The starting design is a 65-residue minibinder that lays two helices against a largely helical face of a NadR/Ttd14 AAA domain-containing protein from an unclassified Variovorax.

Target: MMRIAVTGGSCSGKTTAVQRARLRDPARIDVVTEVAADLLREQPVCQDGMPAAERRALQLRIHAEQLRRESAARRCDIVLTDRGTLDAAAYWPEGAQDFWRTVGSSQALELQRYDGVIFMEGAPAHFVGDAVRSETAEESSRIAARILALWTDHPGLVRVAACAVFEDKMQQFLRALDAMTARPQA

Starting binder: QRRELTLTREEARLLYFIGMGLMDGGDVEEARRRFERLLKVFPDNKELRAYYREFLRERRRRRRR

Structure prediction before any mutation:
Amino acid sequence: MMRIAVTGGSCSGKTTAVQRARLRDPARIDVVTEVAADLLREQPVCQDGMPAAERRALQLRIHAEQLRRESAARRCDIVLTDRGTLDAAAYWPEGAQDFWRTVGSSQALELQRYDGVIFMEGAPAHFVGDAVRSETAEESSRIAARILALWTDHPGLVRVAACAVFEDKMQQFLRALDAMTARPQA
Amino acid sequence: QRRELTLTREEARLLYFIGMGLMDGGDVEEARRRFERLLKVFPDNKELRAYYREFLRERRRRRRR
Repeated sequence: MMRIAVTGGSCSGKTTAVQRARLRDPARIDVVTEVAADLLREQPVCQDGMPAAERRALQLRIHAEQLRRESAARRCDIVLTDRGTLDAAAYWPEGAQDFWRTVGSSQALELQRYDGVIFMEGAPAHFVGDAVRSETAEESSRIAARILALWTDHPGLVRVAACAVFEDKMQQFLRALDAMTARPQA
Repeated sequence: QRRELTLTREEARLLYFIGMGLMDGGDVEEARRRFERLLKVFPDNKELRAYYREFLRERRRRRRR
């Protein structure tokens, strides 16, 4: 069984990419959906102004559920995770090193959980002249940069470049995935 | 800068669930090593120590099956 994290910024296309991969090959590929999105959909919270202890508890809940879902995902030869465990470290109030200490792990140990990682680059192609949107896009870019930095030492890291045409990005993703999951030839 | 190294009750409980989730998935030795590292980071946390004892009890119970 191979575990491959598909990660990136909020609007990078990662969720669409993993679902397309599963739909193309449902007998071989399973998906762990994005834990944070699922938890926040069920219990929406305003994260702005949230006390640090509550922000830490949120990321610990995400980390716990991520590990549980990854452990349960054993049906197929390939599991794609919509984000990986390292992504929570990008959201930890006191920074990634404090997160690793708090959860009894390390960046190196968490990288070893994954046989590969595909980082989806790119800001959304949509541009609005809205100052509020500009600040949101900047926040998304900062988070994406932190996530990339967390994964950059993974020996199986592949980056899928930003594309003006969304379908071209999906084809790049599928080609990268196919390269990672190809059976060895004798 | 490092923050004060204490856990809330909720944080300690969530760390227990992290360890149990790993064990449920078959990553029992990773869970044990993670607890042992946690006890080095939080040596005076009585709740975490009690959770580690509960983890060890569960591991023994599952081995006997």

Helix 1 of the binder runs along the target from R56 to R74, helix 2 lies against target residues 101 to 104 and nearby E110, and the N-terminal loop reaches toward the target's E94 and D98. All structures and binding effects here are computed, not observed. Each mutant is built on and compared with the reference, the best design so far.

The first mutant pairs L5Q with R34W. Loop residue L5 only grazes the target's R101, while R34, on helix 2, hydrogen-bonds to target H63 and the V103 backbone, packs against V103 and G104, and forms a salt bridge with E110. Once both are in the sequence, predicted affinity is far lower, and no reliable pose emerges. Tryptophan cannot reproduce arginine's charged network, which makes R34W the likelier cause, though it is not tested alone.

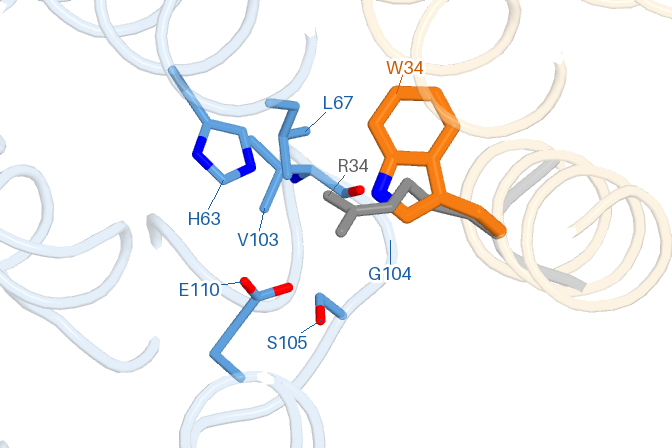
R34W overlaid on the earlier pose near target H63, V103 and E110, with the old side chain gray, the new one orange and target residues blue. Dashes in these pictures mark polar contacts in a single prediction; the description keeps to bonds found in a majority of the models.

Next come G25V and R34N. G25, on helix 1, makes a backbone hydrogen bond to target R74, and R34 holds the network just described. Here, predicted binding suffers badly, again without a trustworthy pose. Asparagine is polar but probably too short to span H63 and E110, and valine may also crowd the glycine's site.

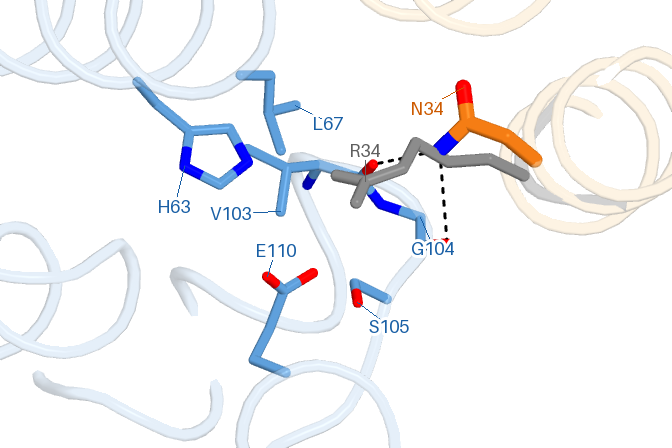
R34N beside target H63, V103, G104 and E110.

L14V shortens a helix 1 leucine that rests on the target's A57, L60 and R61. In this model, it appears to leave the binder worse at binding. Valine keeps only L60, suggesting that leucine's reach is needed to cover this patch.

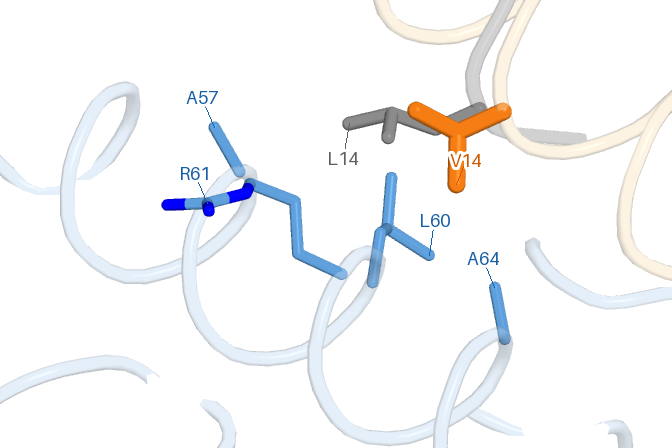
L14V among target A57, L60, R61 and A64.

R2Y replaces a loop arginine lying near the like-charged target R101. If it is made, the binder is expected to bind about equally well. Tyrosine merely brushes R101, and the binder's R34 stops packing on V103. Any repulsion at this loose end was presumably minor.

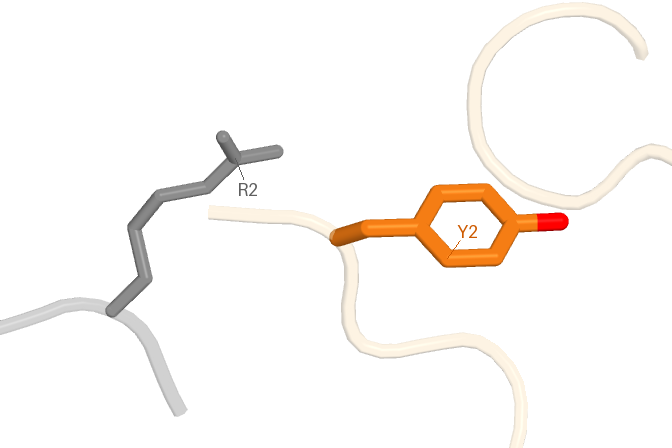
R2Y with the old binder overlaid on the new pose and no target residue near enough to draw.

D24E and E30T come together. D24, on helix 1, scarcely reaches target R74; E30, on helix 2, pairs with target R113 but also sits near the acidic E110. With both in place, predicted affinity is higher, and this mutant becomes the reference. Neither new residue holds a steady contact, and R34 loses its packing on V103. Relieving repulsion with E110 may outweigh the lost salt bridge, but the two mutations cannot be separated.

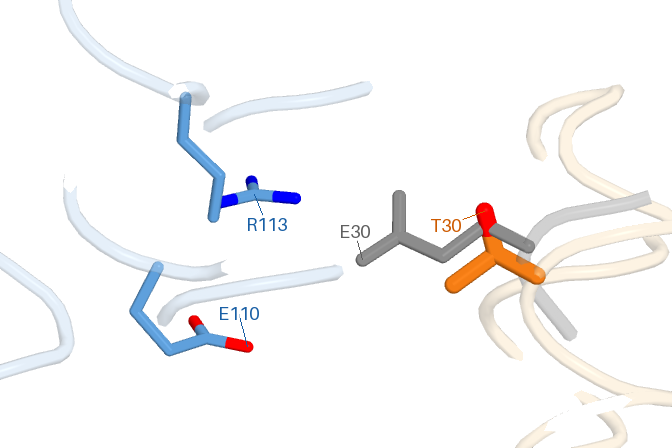
E30T near target E110 and R113.

L38Q changes a helix 2 leucine packed against target V103 and G104. Predicted binding improves, so the mutation is carried forward. Glutamine still packs on V103 and adds a hydrogen bond to its backbone, plausibly satisfying a polar group that leucine could only cover. Elsewhere, binder L5, E11 and L15 gain packing on target E94, R56 and T102 respectively, while binder R3 stops packing on R56 and E94.

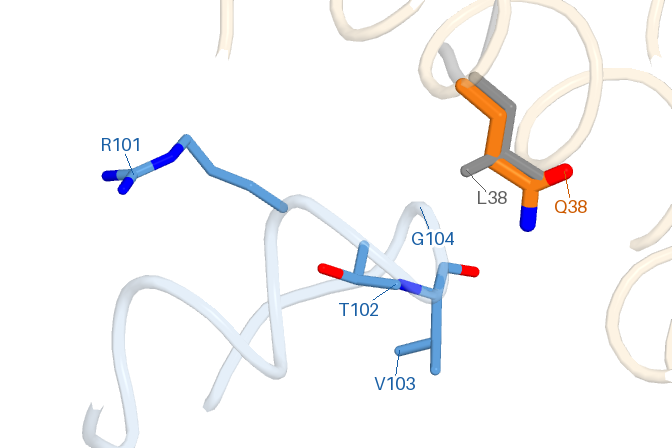
L38Q against target R101, T102, V103 and G104.

F17E puts a charge on helix 1, where the phenylalanine has no lasting target contact. The modelled binder appears no better or worse at binding. Glutamate makes no steady contact either, and only the N-terminal loop's contacts shift, so this position seems to lie outside the interface.

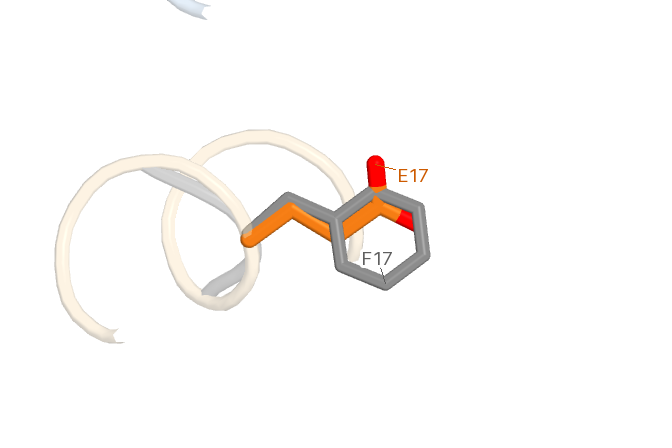
F17E, with no target residue within drawing range.

R3K and L5H both alter that loop. R3 packs and pairs with target D98, hydrogen-bonds to T102 and lies near the like-charged R56; L5 rests on R56 and E94. With these made, the binder is predicted to bind about as well. Lysine nearly lets go, while histidine packs on target R56, W92, E94 and T102 and hydrogen-bonds to D98, and binder E4 meets target R101. Gains and losses may cancel.

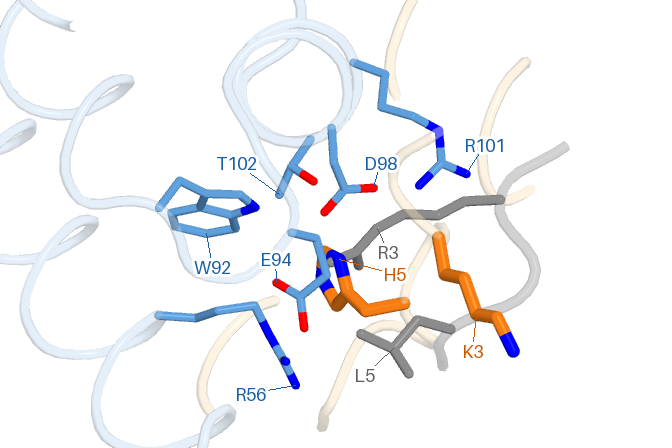
L5H and R3K near target R56, W92, E94, D98 and T102.

R37N shortens a helix 2 arginine that packs on target G104 and hydrogen-bonds to its backbone. Once it is in, predicted affinity is essentially unchanged. Asparagine keeps both interactions, so the charge seems unnecessary. The binder's R34 also loses its bond to the V103 backbone, at no evident cost.

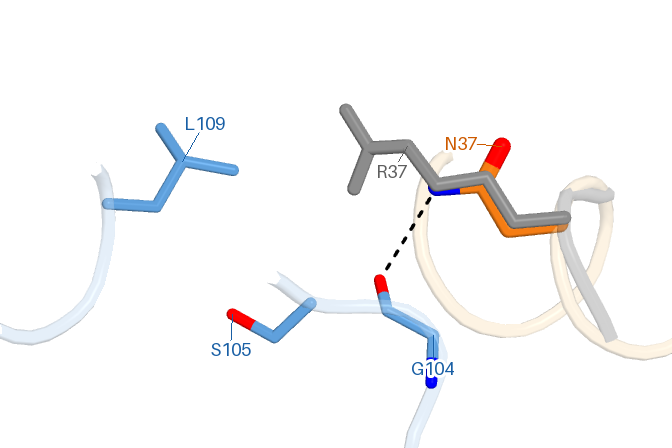
R37N beside target G104, S105 and L109.

L5E makes an acid of the leucine lying on target R56 and E94. Computed binding is largely unaffected. Glutamate finds no stable contact, binder R3 stops packing on D98, and G25 loses the backbone bond it makes to target S71 in the reference. These peripheral contacts apparently contribute little.

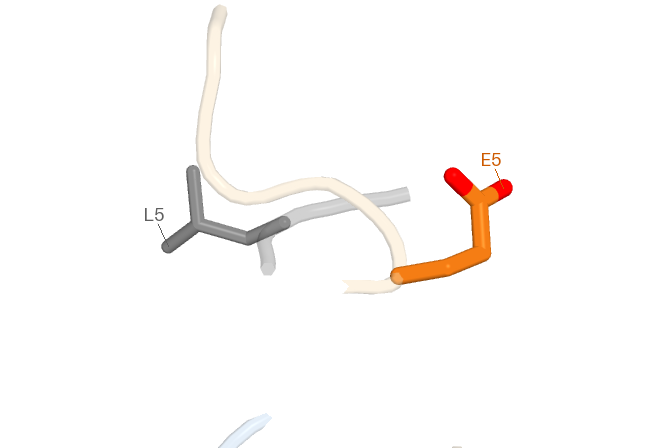
L5E with the old binder overlaid on the new pose and no target residue close enough to show.

L7M is combined with L15A. Loop residue L7 just skims target T102, whereas L15, on helix 1, packs against T102 and V103. In this model, the pair appears to weaken binding. Methionine packs on T102, but alanine loses steady contact, Q38 moves its hydrogen bond from the V103 backbone to that of T102, and G25 releases S71. The missing leucine bulk is the likelier cause, though it is not isolated.

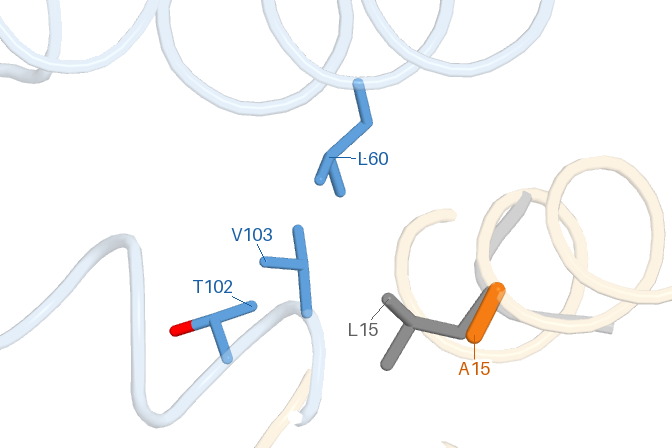
L15A facing target L60, T102 and V103.

R37H revisits the arginine that packs and hydrogen-bonds at target G104. If histidine goes in, the binder is expected to bind equally well. It still packs on G104 but bonds to the target's R101 backbone instead, while a few contacts elsewhere lapse. As with asparagine, a side chain able to hydrogen-bond to nearby backbone seems sufficient.

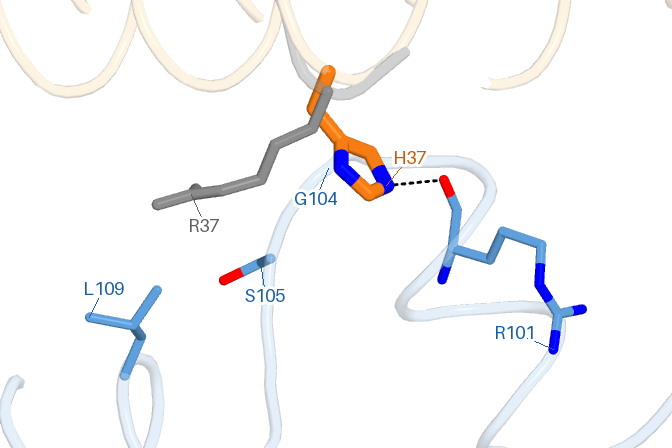
R37H near target R101, G104, S105 and L109.

L5M comes with E10K. L5 touches target R56 and E94, and E10, on helix 1, packs on A57. With both in the sequence, predicted affinity stays about level. Methionine retains R56, lysine retains A57, and Q38 gains a bond to the T102 backbone. The A57 contact probably uses the side chain's aliphatic stem, which would explain why charge reversal is tolerated.

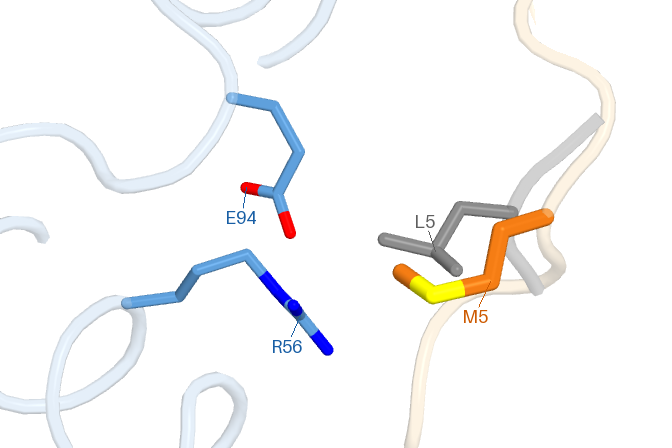
L5M beside target R56 and E94.

L5K puts a positive charge in place of the same leucine on target R56 and E94. Predicted binding is again about the same. Lysine makes no persistent contact, and since either charge is accepted here, the leucine's packing looks dispensable.

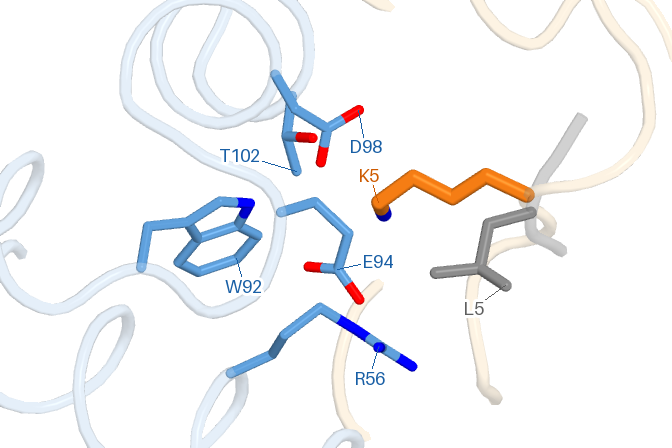
L5K near target R56, W92, E94, D98 and T102.

E11N and L15N change neighbouring turns of helix 1. E11 packs on target R56 and L60 and forms a salt bridge with R56; L15 covers T102 and V103. The modelled binder appears far worse at binding, and cannot be placed with confidence. Asparagine lacks both glutamate's charge and leucine's hydrophobic bulk, and it is a poor helix former, so either mutation could be responsible.

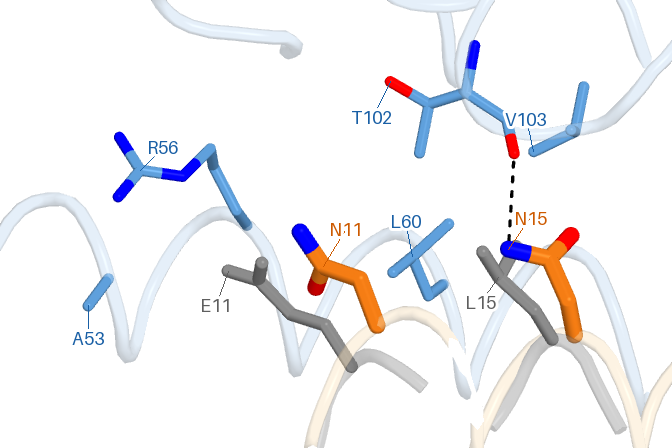
E11N and L15N facing target R56, L60, T102 and V103.

L7G is paired with R34W. L7 lightly touches target T102, while R34 bonds to H63 and the V103 backbone, packs on G104 and pairs with E110. If both are made, the binder is predicted to bind far worse, with no dependable pose. Glycine may loosen the loop, but every mutant lacking R34 falls this far whatever its other mutation, which points to the arginine.

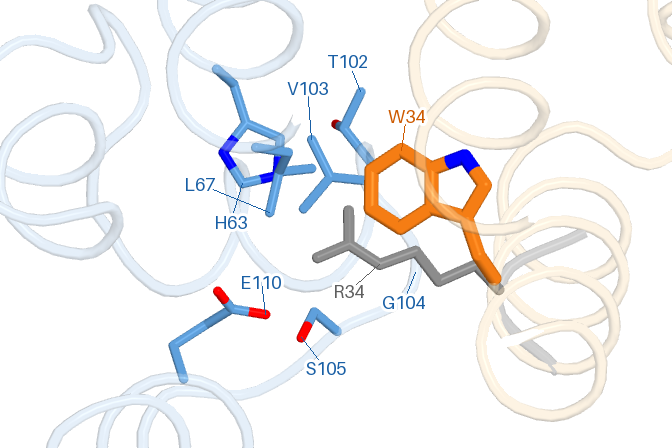
R34W overlaid on the earlier pose near target H63, V103, G104 and E110.

The best design overall carries D24E, E30T and L38Q. Its predicted binding is far better than the start's, and its interface is modelled with confidence.

Final binder: QRRELTLTREEARLLYFIGMGLMEGGDVETARRRFERQLKVFPDNKELRAYYREFLRERRRRRRR

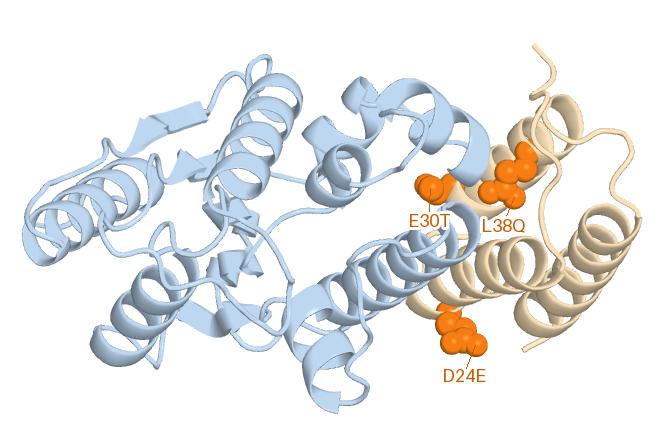
The final complex, with the target pale blue, the binder pale orange and the side chains that differ from the start as orange spheres.

For this target, the predictions favor a hydrophobic stripe on binder helix 1, with leucine-sized side chains at 14, over target A57, L60 and R61, and probably at 15, over T102 and V103. Binder I18 and L22 extend the stripe but are untested. Polar partners border it: arginine at 34 for target H63 and E110, glutamine at 38 for the V103 backbone, and probably glutamate at 11 for R56. A neutral residue at 30, tested only alongside D24E, may suit the neighbourhood of E110. Binder positions 2, 5, 17 and 37 tolerate the single substitutions tried. The predictions argue against shrinking the central leucines, replacing R34, or putting asparagine at both 11 and 15.